The target is acylphosphatase: MTTNNNGQAEERRAKTVRVLIKGRIQGVFYRNWTVENARELGMNGWVRNRRDGSVEALFSGDTQLVDRMVEKCRCGPNGASVTGVQVHPSSETAGDGFQKKPTL

The starting antibody Fv, with heavy (HC) and light (LC) chains each numbered sequentially: VH: QVQLVQSGAEVKKPGASVKVSCKASGYTRTSQRINWVRQAPGQGLEWMGWITLFKGTTDYAQKVQGRVTMTADTSTSTAYMDLRSLRSDDTAVYYCARLFFNDGGQLKSVWGQGTTVTVSS VL: DIVMTQTPLSLSVTPGQPASISCKSSQSLDDEDGFKDLYWYLQKPGQPPQLLIYEVSNRASGVPDRFSGSGSGTDFTLKISRVEAEDVGIYYCMQKDDDTWTFGQGTKVEIK

Backbone model:
Amino acid sequence: MTTNNNGQAEERRAKTVRVLIKGRIQGVFYRNWTVENARELGMNGWVRNRRDGSVEALFSGDTQLVDRMVEKCRCGPNGASVTGVQVHPSSETAGDGFQKKPTL
Amino acid sequence: QVQLVQSGAEVKKPGASVKVSCKASGYTRTSQRINWVRQAPGQGLEWMGWITLFKGTTDYAQKVQGRVTMTADTSTSTAYMDLRSLRSDDTAVYYCARLFFNDGGQLKSVWGQGTTVTVSS
Amino acid sequence: DIVMTQTPLSLSVTPGQPASISCKSSQSLDDEDGFKDLYWYLQKPGQPPQLLIYEVSNRASGVPDRFSGSGSGTDFTLKISRVEAEDVGIYYCMQKDDDTWTFGQGTKVEIK
């Protein structure tokens, strides 16, 4: 337990990232898996397939939970073979909740 | 370890309303969807809608649209389903349910114990 | 709206014998990426539904391997290779589309 001498030594912060996920990852499991895990972690944003075979997502929420979500994406569900995860800061305003978007 | 605990049985007259609660406990500290499903005596399962626990965003089944309001209290991790203008065919067991992937990558389905609502004159 | 139709609606099985339940959707559940969001639930007497199979063929945690799911397009099947007394209850297929849940009518399985 971390003691807070000033009453606010560890203030929670939010962030938004756009994530590109590459590998053998397109299929019904990766997007559904992403939606349910992102919702569990309180993320707002979206996930979609891209026609080039990658998966793209926007994660917005508590900084530590966004980082955890990104780390989960490096493994994905059973059957996924993730070869790369690119993370970019984003100023995009996420909507309310987390859902799938059409393939781009 | 995730549990959904619902409020007790209700007996109502036609035209009244009922508010059923669903308290999430265990590993539930994030924004999640709570689904509501009902089951009339001797009948199948009927989805009514969902609400996000954190932000209160909702989607309602068309059959109950206009008569249902779902709300959430994030401080108590409790979802509510308020069904108005009750009719005898609203007599059912009302369930709340979650569907989510755990940390082990396994899909989990957690249901409340059910709340019996009886609508009779 | 998608309609899920189960057959048979009732099934009486001798213990140790196989059982098979069909679920047909009014529209294909396949998307451009091959996604099939089809689930099977068992509701034992007096209990809430419990998940057996998710996404057509994946057994949920703790579900015995005598349960199996298969199918594609509009046609899906749940098989129980050897029915046991604890398998009694009502079986539902469920389709999830944009977070909307649609259940079949249910199939009651009894031991004779």

All structures and binding changes here are computed predictions, not measurements.

Trial 1 changes HC threonine 30 to serine and HC serine 31 to tryptophan. Applied to the starting design, our first template, the pair is predicted to disfavor binding. Neither design can be placed reliably on the target, so contacts cannot explain the effect of these CDR-H1 replacements.

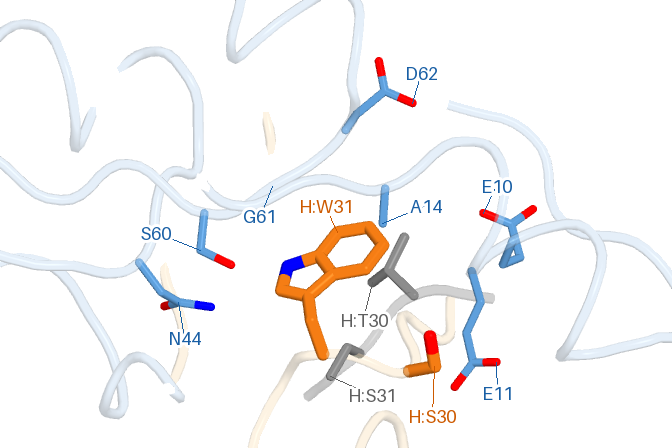
HC threonine 30 to serine and serine 31 to tryptophan, with the old binder overlaid on the new pose: old side chains gray, new ones orange, and target residues, including Glu11 and Asn44, blue. Each close-up shows one of several predicted models, with close polar atoms joined by dashes; only those that persist from model to model count as bonds in the text.

Trial 2 changes LC aspartate 33 to threonine. The variant is dropped, as it is expected to bind worse. CDR-L1 loses a negative charge, but the binding geometry is uncertain both before and after.

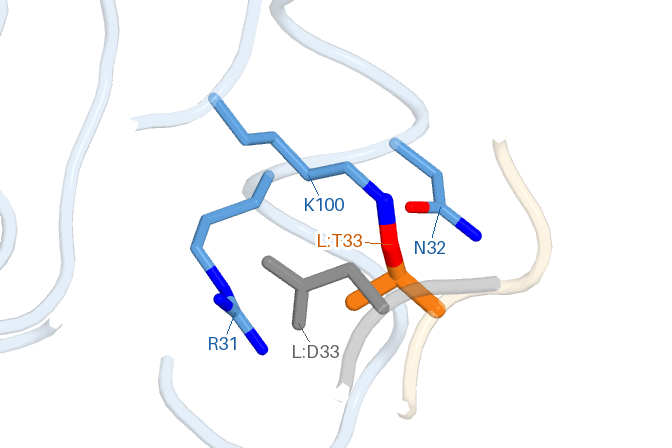
LC aspartate 33 to threonine, with the old binder overlaid on the new pose, and target Arg31, Asn32 and Lys100.

In trial 3, with LC asparagine 58 to lysine, modelled binding comes out weaker than for the template. This CDR-L2 replacement adds a positive charge, though again there are no dependable contacts to interpret. The starting design stays.

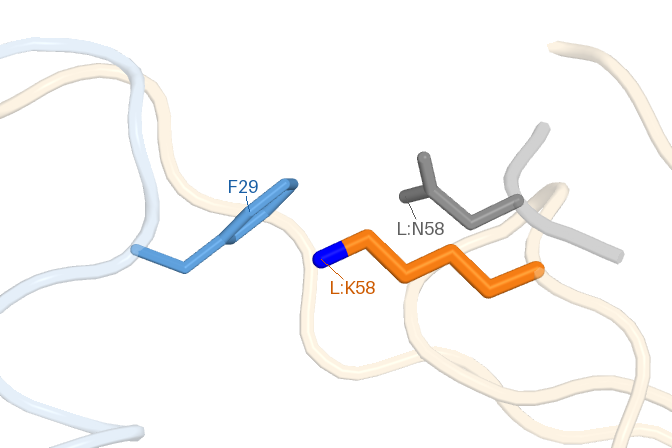
LC asparagine 58 to lysine, with target Phe29.

Trial 4 introduces LC phenylalanine 35 to aspartate, which increases predicted affinity. The binder now takes a well-defined position, with this CDR-L1 aspartate lying against target Arg31 and forming a salt bridge to it. A carboxylate plausibly suits that positive neighbor better than an aromatic ring does. This variant becomes the template.

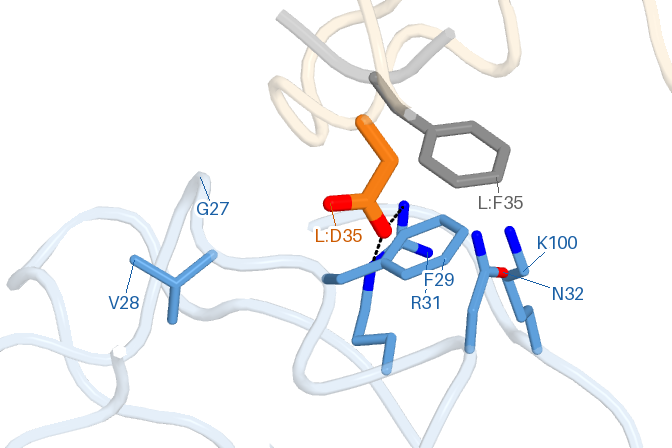
LC phenylalanine 35 to aspartate, with target Phe29, Arg31 and Lys100.

Trial 5, LC glutamate 32 to aspartate, is a probable wash in the prediction. The glutamate forms a salt bridge with target Arg51, whereas the shorter aspartate only grazes target Pro102 and Thr103. That bridge therefore seems to contribute little. The template keeps glutamate.

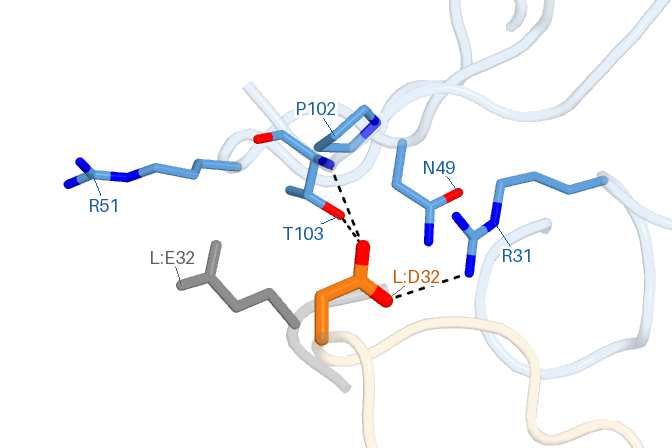
LC glutamate 32 to aspartate, with target Arg51, Pro102 and Thr103.

In trial 6, once LC aspartate 37 to histidine is in the sequence, expected affinity is lower. The aspartate hydrogen-bonds to target Asn32 and pairs with target Lys100; with histidine, the binder's placement becomes uncertain. A small acid probably fits these partners better than a largely neutral ring, and aspartate stays.

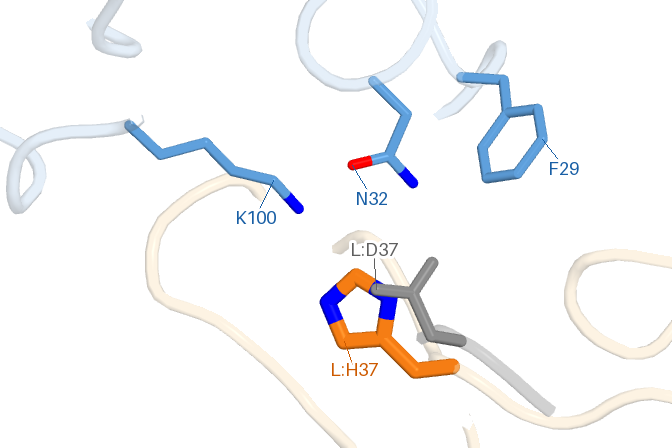
LC aspartate 37 to histidine, overlaid on the earlier pose, with target Phe29, Asn32 and Lys100.

Trial 7 combines HC phenylalanine 101 to tyrosine with LC glutamate 32 to histidine. Applied to the template, the pair favors predicted binding and is carried forward. In CDR-H3, tyrosine preserves the ring's packing against the target's helical Asn32, Trp33 and Glu36, but not against Phe29. The histidine gives up the bridge to target Arg51 and just brushes Thr103.

Elsewhere, HC Lys55 gains a salt bridge to target Asp96, LC Glu55 moves its hydrogen bond from the target's Phe29 backbone to Asn32, and LC Tyr54 loses its packing against target Phe29. This trial alone cannot credit either replacement.

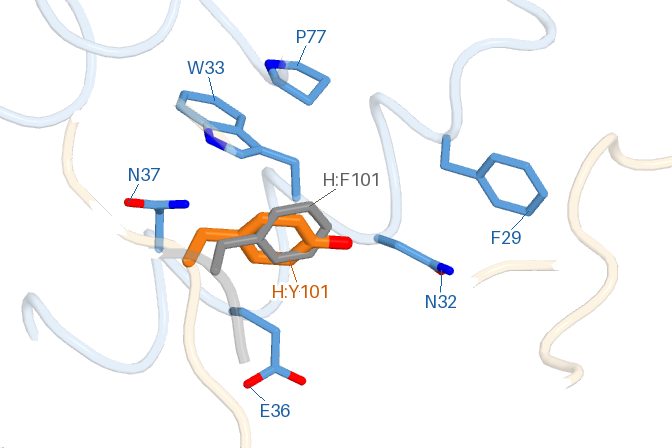
HC phenylalanine 101 to tyrosine, with target Phe29, Asn32, Trp33 and Glu36.

Trial 8 changes LC aspartate 35 to glutamate. The variant is a keeper, predicted to bind better. Both acids rest against target Phe29 and pair with Arg31. Glutamate loses a bridge to target Lys100 but hydrogen-bonds to the backbone of target Gly27, Val28 and Phe29. Its extra methylene seems to bring the carboxylate within reach of that loop's amide groups. A close approach between like charges, HC Arg29 and target Arg68, also disappears.

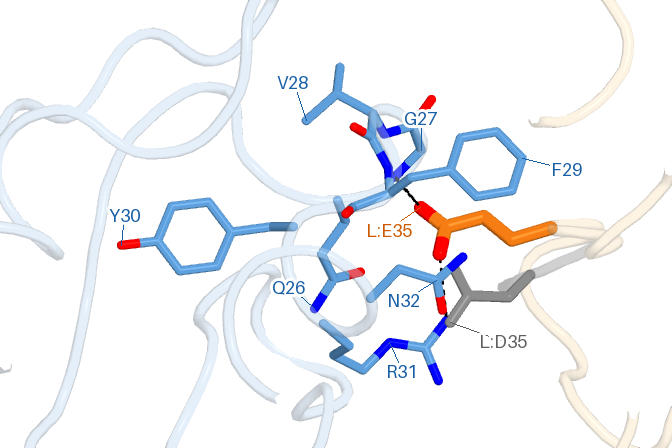
LC aspartate 35 to glutamate, with target Gly27, Val28, Phe29 and Arg31.

In trial 9, with LC glutamate 35 to isoleucine and LC aspartate 99 to tryptophan, computed binding comes out far weaker than for the template. No reliable placement remains. Isoleucine cannot reproduce the glutamate's loop hydrogen bonds or its bridge to target Arg31. Tryptophan in CDR-L3 removes an acid near target Glu36, but also the salt bridge to target Arg39. Either loss could matter, and both replacements are discarded.

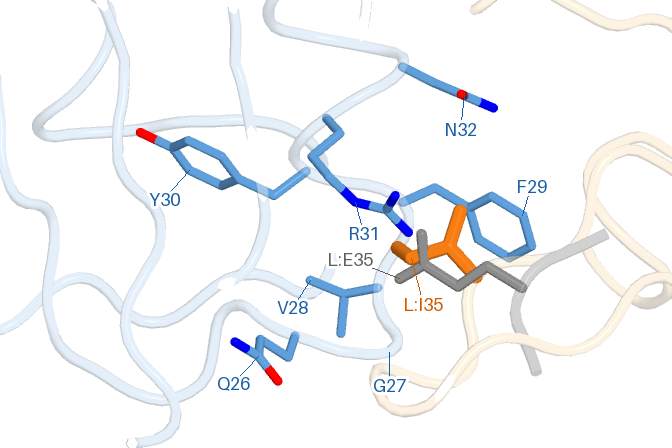
LC glutamate 35 to isoleucine, overlaid on the earlier pose, with target Gly27, Val28, Phe29 and Arg31.

Trial 10 introduces HC arginine 33 to asparagine, leaving predicted affinity about unchanged. The arginine sits near another positive residue, target Arg39, while asparagine makes only light contact with target Glu36 and Arg39. Removing an apparent repulsion need not help, and the template retains arginine.

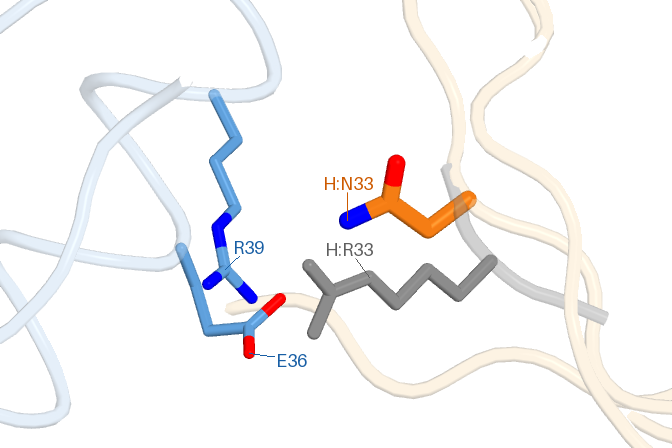
HC arginine 33 to asparagine, with target Glu36 and Arg39.

Trial 11, HC glycine 105 to tryptophan with LC histidine 32 to glutamine, is a probable impairment, predicted to be large. The glycine skims target Trp33, Pro77 and Asn78, and tryptophan packs against the latter two. Glutamine loses the histidine's faint contact with target Thr103. HC Tyr101 also stops packing against target Asn32, while LC Asp99 no longer sits close to target Glu36. The added bulk may displace CDR-H3, but neither replacement is isolated. Both are dropped.

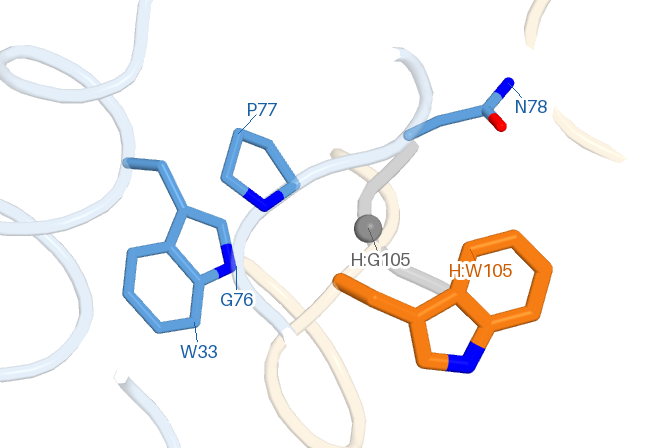
HC glycine 105 to tryptophan, with target Trp33, Pro77 and Asn78.

In trial 12, once LC lysine 36 to valine is in place, expected affinity is higher, and valine joins the template. Both residues make only marginal contact with target Phe29, so the contacts do not explain the gain. An effect on the shape or charge of CDR-L1 is possible.

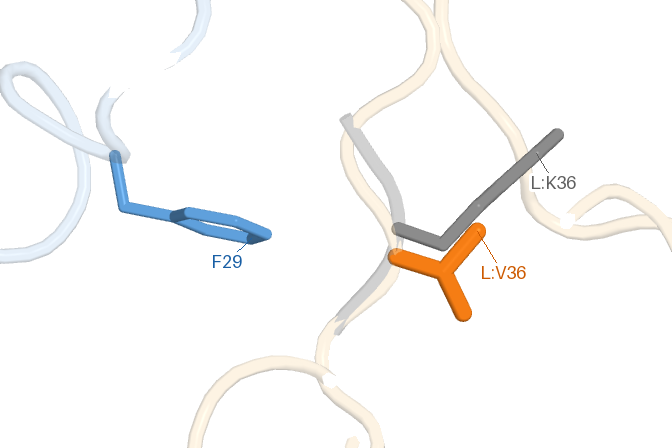
LC lysine 36 to valine, with target Phe29.

Trial 13 applies HC serine 31 to proline and LC histidine 32 to glutamate. Together they favor modelled binding and are kept. The histidine has no persistent contact in this template, whereas the restored glutamate lies against target Pro102 and Thr103 and hydrogen-bonds to the threonine's backbone and side chain. Proline trades the serine's glancing contact with target Arg39 for one with Glu40. The new bonds may help, as may a stiffer CDR-H1, but their contributions cannot be separated.

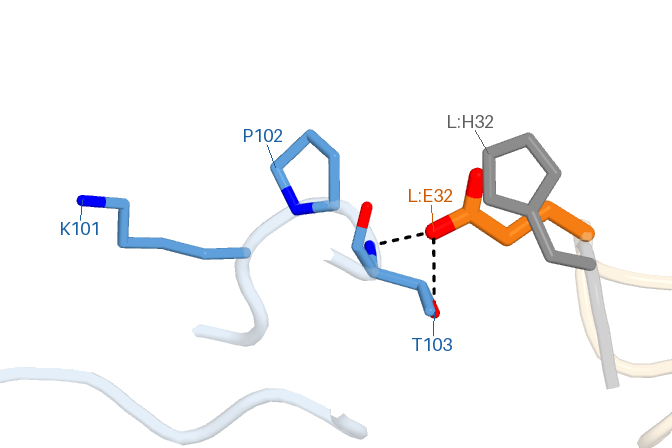
LC histidine 32 to glutamate, with target Lys101, Pro102 and Thr103.

Trial 14 changes HC glutamine 32 to arginine and LC glutamate 35 to leucine. The variant is dropped, with far worse predicted binding and no dependable placement. The glutamine packs against target Arg39 and Glu40, bonding to the latter through its own backbone; arginine could put a positive charge beside Arg39. Leucine lacks the carboxylate that holds the target's Gly27 to Phe29 loop and Arg31. This echoes trial 9, although both trials include a second replacement.

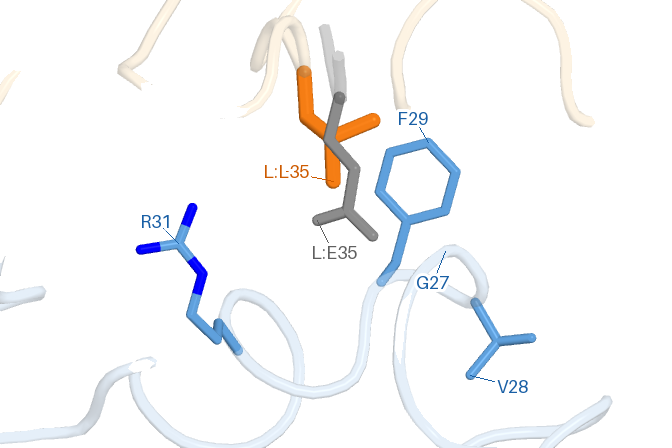
LC glutamate 35 to leucine, with target Gly27, Val28, Phe29 and Arg31.

In trial 15, with HC tyrosine 101 to phenylalanine, predicted binding comes out far weaker than for the template. The ring still meets target Trp33 and Glu36 but loses Asn32, and LC Asp33 stops packing against target Asn49. This isolates the hydroxyl as important in this template, although it shows no hydrogen bond to the target. It may help position the ring. Tyrosine stays.

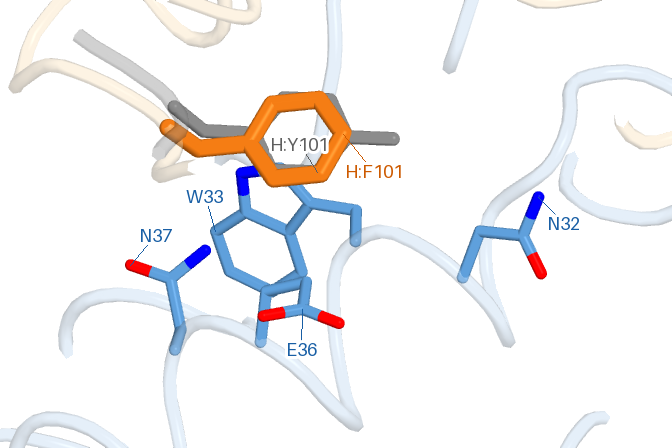
HC tyrosine 101 to phenylalanine, with target Asn32, Trp33 and Glu36.

The best design overall is the template from trial 13: VH: QVQLVQSGAEVKKPGASVKVSCKASGYTRTPQRINWVRQAPGQGLEWMGWITLFKGTTDYAQKVQGRVTMTADTSTSTAYMDLRSLRSDDTAVYYCARLFYNDGGQLKSVWGQGTTVTVSS VL: DIVMTQTPLSLSVTPGQPASISCKSSQSLDDEDGEVDLYWYLQKPGQPPQLLIYEVSNRASGVPDRFSGSGSGTDFTLKISRVEAEDVGIYYCMQKDDDTWTFGQGTKVEIK

It differs from the start by HC Pro31, HC Tyr101, LC Glu35 and LC Val36, and is predicted to bind far better, with a confidently modelled interface.

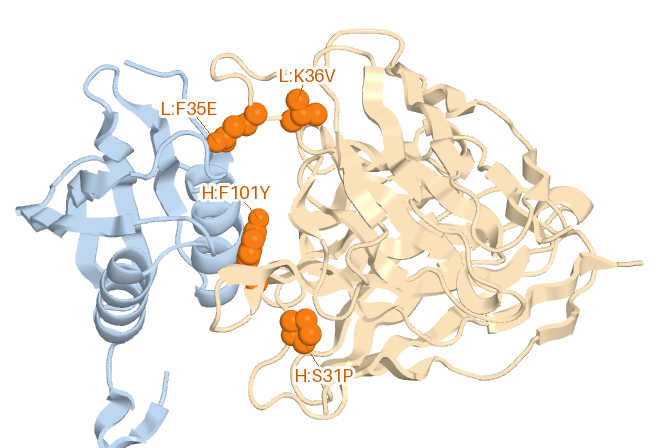
The whole final complex, with the target pale blue, the binder pale orange and side chains that differ from the start as orange spheres.

For this target, the predictions favor an acidic CDR-L1. Glutamate is the best residue tried at LC 35, reaching both target Arg31 and the neighboring loop backbone. LC Asp31 and Asp33 also pair with target Arg31, LC Asp37 hydrogen-bonds to target Asn32, and LC Glu32, at a more tolerant position, engages target Thr103. Valine is preferred over lysine at LC 36.

Along the target's helix, they favor tyrosine at HC 101 against Asn32, Trp33 and Glu36, surrounded by polar partners: LC Glu55 for target Asn32, LC Lys96 for target Glu36, LC Asp99 for target Arg39, and HC Gln32 and Arg98 for target Glu40. Beyond the helix, HC Lys55 pairs with target Asp96, and HC Gly105 bonds backbone to backbone with target Asn78.

The predictions argue against phenylalanine at HC 101, hydrophobic residues at LC 35, and giving up the acids at LC 33 or 37. Tryptophan at HC 105 or LC 99 and arginine at HC 32 are also suspect, though each is tested only alongside another replacement.